Binder variants against a DUF4369 domain-containing protein

The target is a DUF4369 domain-containing protein from Ekhidna sp.

Target sequence: MIKCLFTIFLLLYGFLSHTQRFSSEVFHDGYLITNEKDSVKGKLKYDLEANIITLVVGGKTLSFSSQKVFYFEIFDKILNNYRQFYSIPHTVNYDYKIPVLFEVVYEGKVSLLRRERIVSRTVNTTFTYWGGGNTFQNMIQYSYYFLDDKGDIRFFSGKKKDLLKYMSDKQSDIKQFIKQNKLNTEHASDLVRITAFYNSI

Starting minibinder sequence: GKFNAKKFFRPGFGRFANAFRQALRSDAKDNPALAETVEEILELMDRLEAVYEAAEASGSSGLSPEAQAILDQLQAAFDKFFEQLNQ

Predicted starting complex, target first:
Amino acid sequence: MIKCLFTIFLLLYGFLSHTQRFSSEVFHDGYLITNEKDSVKGKLKYDLEANIITLVVGGKTLSFSSQKVFYFEIFDKILNNYRQFYSIPHTVNYDYKIPVLFEVVYEGKVSLLRRERIVSRTVNTTFTYWGGGNTFQNMIQYSYYFLDDKGDIRFFSGKKKDLLKYMSDKQSDIKQFIKQNKLNTEHASDLVRITAFYNSI
Amino acid sequence: GKFNAKKFFRPGFGRFANAFRQALRSDAKDNPALAETVEEILELMDRLEAVYEAAEASGSSGLSPEAQAILDQLQAAFDKFFEQLNQ
């Protein structure tokens, strides 16, 4: 009887936790380093789409654009992990570059970077309206990039063909690794594994 | 406070050093005025990692005079780097 009540409580707790906010919507413990060499510790909330970081320190709220930030690190309390971000020049319009905030997902001779954004997606619901009602749900969309040892950033499309072309110096090993482990280059965890393998050989 | 190279480049910093080097190289490509300072920083980082690896292998504790000198040079190089970034 007690175990059943505990199990029901955990299920209810898990259900209520379904409405938790995304990491970009909350403040995290961390620090940032500005382009003016200031190192400031506090509570950070990032907005990668806007390239802005909000910092709370000593009750004051400060806002930094990517143009003023060199680096920041957080302990992400949603994901329970440390996350590191760099402000790096990136092309936004043909030859026009601005400093863009990138997260480092894997560090190696070739590093894997990502950006995230919240997107609204339509979800069909047959229980709310007969004849075609739709519900919108917010989701995280990730975009991945490779950063080579010469400092070049290249967007990754997710397609295996483009991955093998980028990793052409080790193409047969990479192709074999993908096949043997049944990896999908459009899945983030598999992409991390492939990037780690590429750097290890 | 101000950026402190001694805190940033502590023993074990190598676990994030590759992405950091690559980001500095990206900065240098975008702003050629940074190129000389970035190369200085990268060289000092390589030397510092070598000194830290030697100290770990010998079982030494604390920062050697060589590591302290490199950290002072890194501090000066980063001060120059940040000044150039704001020009």

All complexes here are computed models, and the binding outcomes are predictions drawn from them, not measurements.

Variant 1. The starting design, the first template, receives F16R in helix 1, where F16 only grazes target Q84, Y86 and E107. Predicted affinity increases greatly, and this variant becomes the template. R16 only brushes target Y86 and E107, while binder Q22 trades packing against target D149 for a hydrogen bond. Arginine may suit the polar surroundings better than phenylalanine, but these contacts hardly explain so large a gain.

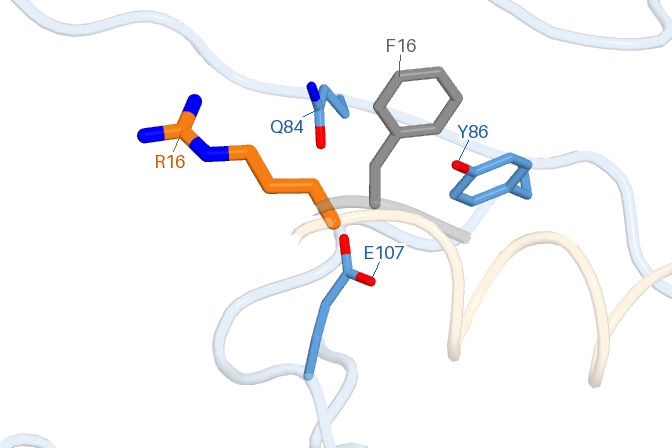
F16R beside target Q84, Y86 and E107, with the old side chain gray, the new one orange and target residues blue. In every panel, a dashed line is a polar contact in that particular model; the discussion ignores those that don't recur across predictions.

Variant 2. N18A and Q22L are paired in helix 1. N18 rests on target G108, while Q22 hydrogen-bonds to target S111, D149 and the backbone of G108 and K109, and lies against L147 and D148. The variant is predicted to bind more weakly. A18 keeps the old contacts, but L22 offers only packing, and binder A17 and R25 also lose hydrogen bonds. Losing the polar network at position 22 is the likelier cause, though neither edit is isolated.

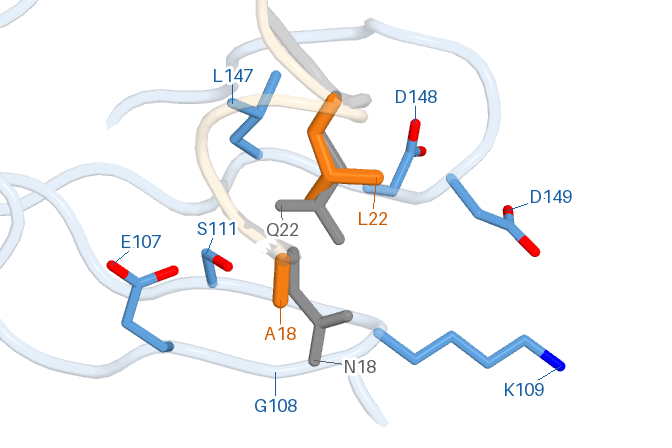
N18A and Q22L with target E107, G108, K109, S111 and L147 to D149.

Variant 3. K29D reverses a helix 1 charge that pairs with target D152, and F82L shrinks a helix 3 residue lying against target N35, K37 and F70. Predicted binding is sharply reduced. The model finds no reliable placement for the binder. Repulsion from target D152, loss of aromatic packing, or both could be responsible.

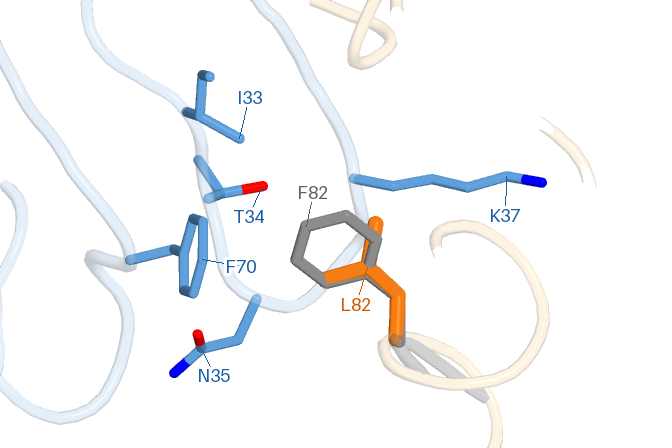
F82L, overlaid on the template's pose, near target I33, N35, K37 and F70.

Variant 4. Q22H alone replaces the glutamine that hydrogen-bonds to target G108, K109, S111 and D149. The edit is predicted to be strongly deleterious. The complex is too uncertain to show new contacts. Histidine is polar, but its rigid ring probably cannot reach the same partners as a flexible chain.

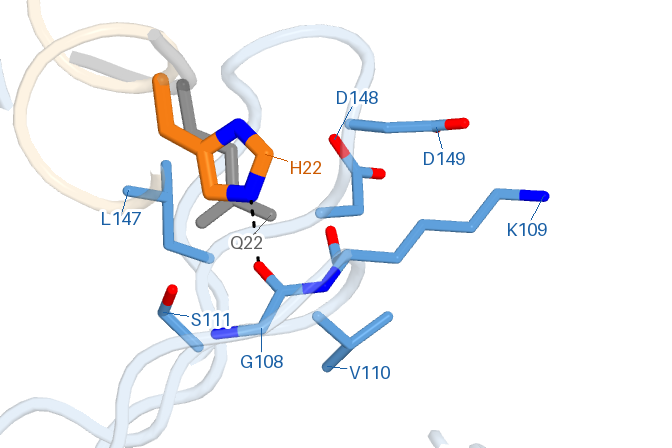
Q22H among target G108 to S111 and L147 to D149.

Variant 5. S26Q lengthens a helix 1 serine that sits against target G151 and hydrogen-bonds to its backbone. This variant is expected to be a much weaker binder. No dependable bound arrangement emerges. A glycine lets a helix approach closely, so there may be room here for serine but not glutamine.

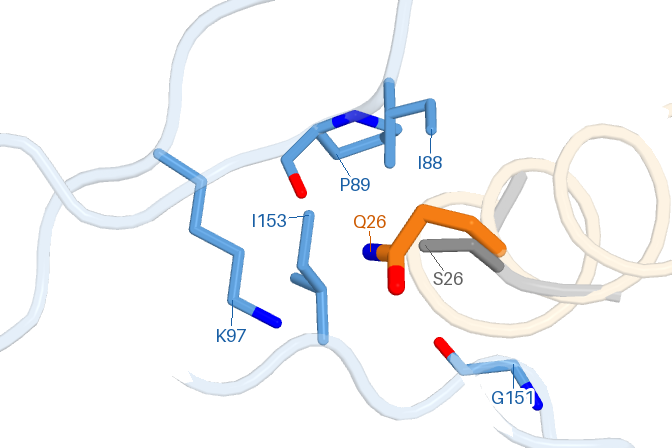
S26Q, overlaid on the template's pose, near target I88, P89, G151 and I153.

Variant 6. Q22K replaces the glutamine bonded to target G108, K109, S111 and D149, while D27I changes a helix 1 residue that skims target F70, S87 and P89. Predicted binding is essentially unchanged, and the template stays. K22 keeps the hydrogen bonds to target G108, K109 and S111, and exchanges that to D149 for one to the L147 backbone. I27 settles against target F70 and P89. A flexible chain with a hydrogen-bond donor at its tip seems to suit position 22, although the edits could offset each other.

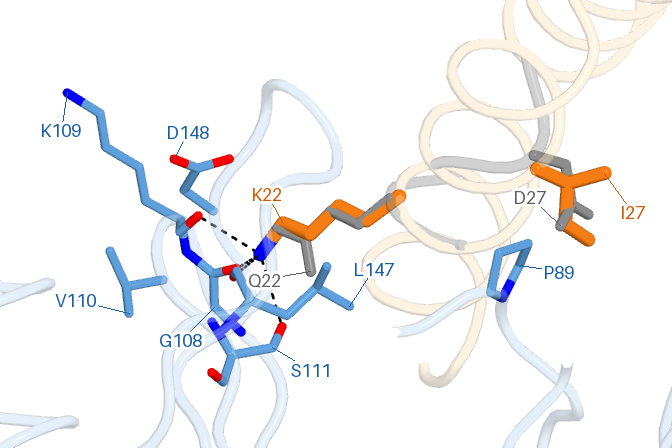
Q22K and D27I with target P89, G108 to S111, L147 and D148.

Variant 7. F20L in helix 1 and F81W in helix 3 alter phenylalanines that both contact target F70, with F20 also meeting target Y86. Predicted affinity decreases. The new side chains keep those partners, but binder A23 loses target Y86 and I88, and binder K2 no longer lies against target K37. New packing by binder A19 and F82 apparently fails to compensate. The changed volumes may shift how the helices sit.

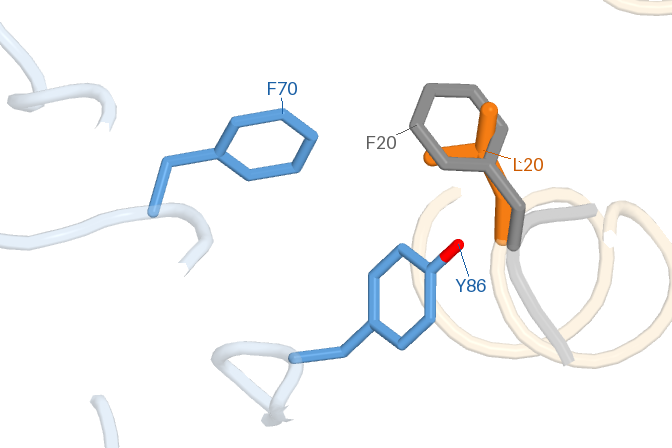
F20L beside target F70 and Y86.

Variant 8. D30H changes a helix 1 aspartate resting on target P89. The edit is predicted to be neutral and is not carried forward. H30 keeps that contact and also reaches target K97. The added contact may be too peripheral to matter.

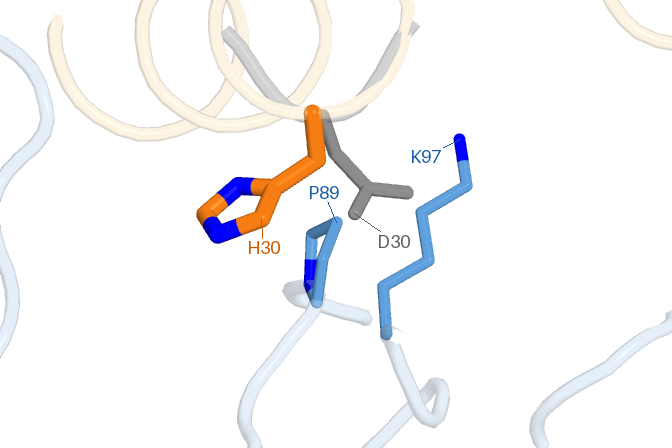
D30H beside target P89 and K97.

Variant 9. F3A and N86T alter opposite ends of the binder. F3, in the N-terminal loop, covers target I33 and K37 and pairs with the K37 backbone; N86, in helix 3, hydrogen-bonds to the backbone of target N35. The variant is predicted to bind far more weakly. A3 keeps the backbone pairing but loses target I33, and binder F8 comes away from target I33 and Y71. T86 touches target N35 and E36 without the hydrogen bond. A disrupted hydrophobic cluster is a plausible cause, but N86T may contribute.

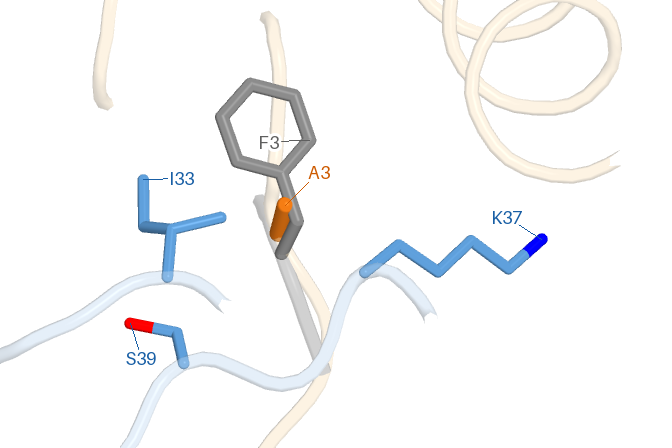
F3A with target I33, K37 and S39.

Variant 10. R16K and L24A come together in helix 1, where R16 lightly touches target Y86 and E107 and L24 leans on target F70. Predicted affinity decreases steeply. The binder's position is too uncertain to assign contacts. Alanine probably leaves target F70 less covered, and lysine keeps arginine's charge without its broad hydrogen-bonding group; either could matter.

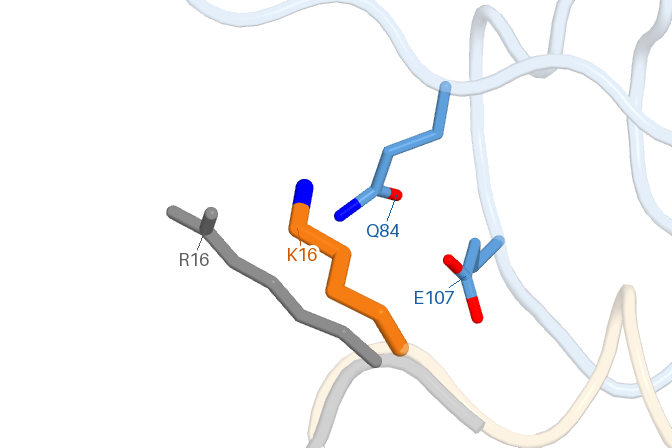
R16K, overlaid on the template's pose, near target Q84 and E107.

Variant 11. S26Q and K29S replace the serine bonded to target G151 and the lysine paired with target D152. Together they are predicted to be highly deleterious. No trustworthy complex results. S26Q alone has a similar effect, so this says little about the salt bridge.

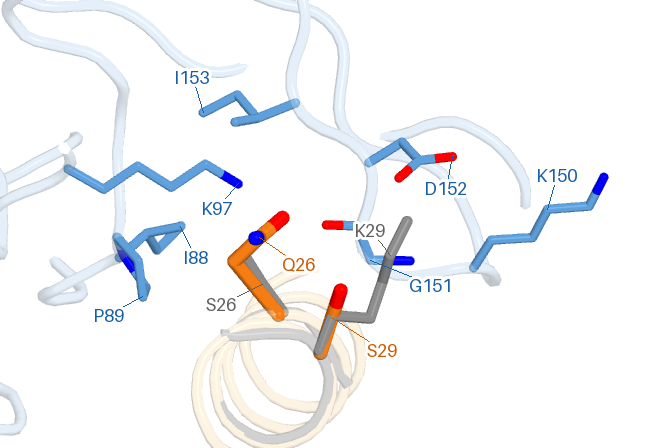
S26Q and K29S, overlaid on the template's pose, near target P89, K97 and K150 to I153.

Variant 12. F8L trims a binder loop residue that lies against target I33 and Y71. Predicted binding is about the same, so the template is retained. L8 has no persistent target contact, and binder K2 loses its packing against target K37. The ring at position 8 thus appears dispensable, at least while binder F3 is present.

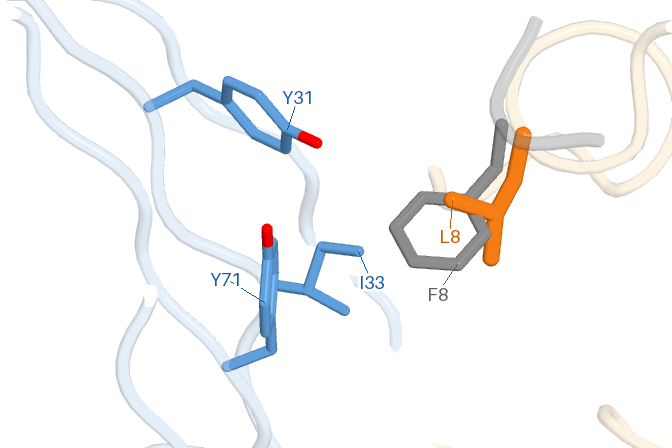
F8L with target Y31, I33 and Y71.

Variant 13. A23M and D27K sit a turn apart in helix 1. A23 contacts target Y86 and I88, while D27 only just reaches target F70, S87 and P89. The variant is predicted to bind more tightly and becomes the template. M23 keeps alanine's partners and adds target F70. K27 lies across target F70 and P89 and hydrogen-bonds to the S87 backbone. The longer chains probably fill unused space, though their contributions cannot be separated.

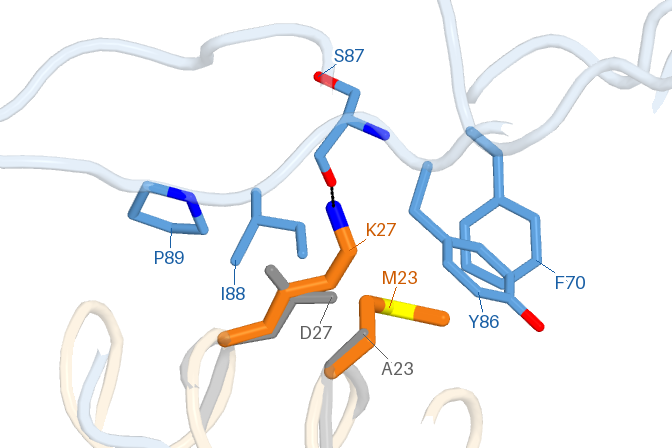
A23M and D27K with target F70 and Y86 to P89.

Variant 14. F20Q puts an amide in place of the ring that meets target F70 and Y86. Predicted affinity is little changed, and the edit is not kept. Q20 stays against target Y86 and hydrogen-bonds to it, while binder F78 now contacts target F70. These gains may balance the lost aromatic packing.

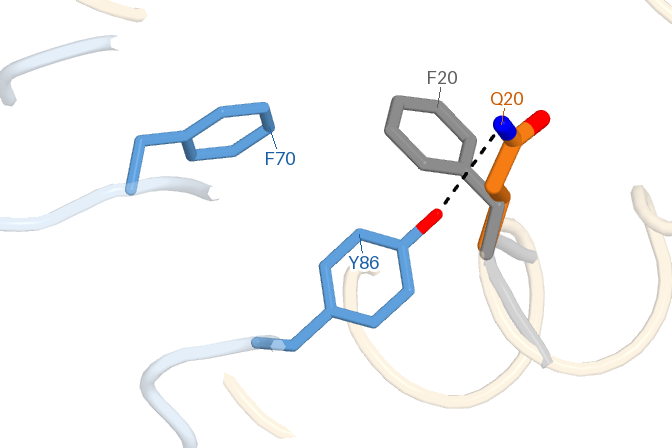
F20Q beside target F70 and Y86.

Variant 15. K2N and L24R are combined. K2, in the N-terminal loop, lies along target K37 and forms a salt bridge with target D38; L24 rests against target F70. The result is expected to be a far weaker binder. N2 makes only glancing contact, R24 finds no stable partner, and binder K27 and D30 both lose target P89. A charged group in place of leucine may unsettle this end of helix 1.

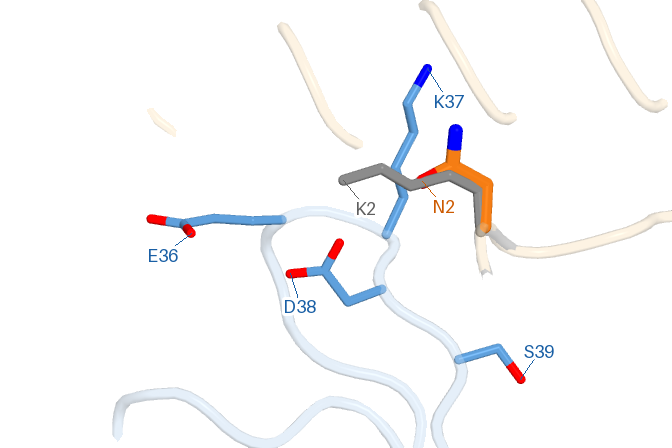
K2N with target E36, K37, D38 and S39.

Variant 16. K2N alone replaces the lysine that engages target K37 and D38. This edit is predicted to be neutral and is not adopted. N2 merely skirts target K37, D38 and S39. The salt bridge appears unnecessary, which points to L24R as the main cause of the loss in variant 15.

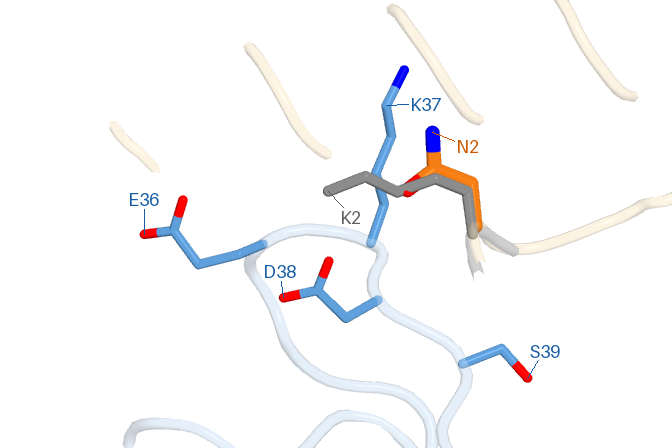
K2N next to target E36 to S39.

The best design is variant 13, which carries F16R, A23M and D27K and is expected to be a much stronger binder than the starting design.

Final sequence: GKFNAKKFFRPGFGRRANAFRQMLRSKAKDNPALAETVEEILELMDRLEAVYEAAEASGSSGLSPEAQAILDQLQAAFDKFFEQLNQ

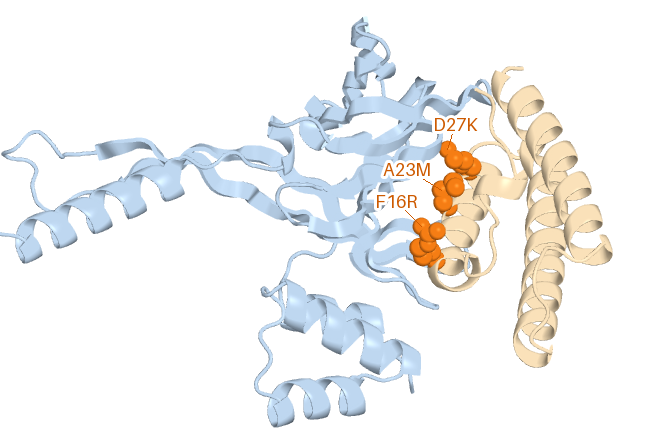
The final complex, with the target pale blue, the binder pale orange and the side chains changed by F16R, A23M and D27K as orange spheres.

The predictions favor a binder whose helix 1 covers the target's hydrophobic F70, Y86 and I88 while hydrogen-bonding to the target loops around G108 and D149. On that helix, they favor arginine over phenylalanine at 16, a flexible hydrogen-bond donor at 22 (glutamine, possibly lysine), leucine at 24 and a small serine at 26. Methionine at 23 with lysine at 27 extends the coverage. Binder F3, K29, F82 and N86 are prudent to keep, although the evidence for each comes from paired edits.

The models tolerate K2N, F8L, F20Q and D30H individually, so a visible contact is not always a necessary one. They argue most clearly against histidine at binder position 22 and glutamine at 26. They also suggest avoiding a nonpolar residue at 22, a charged or very small one at 24, and the combination of F20L with F81W.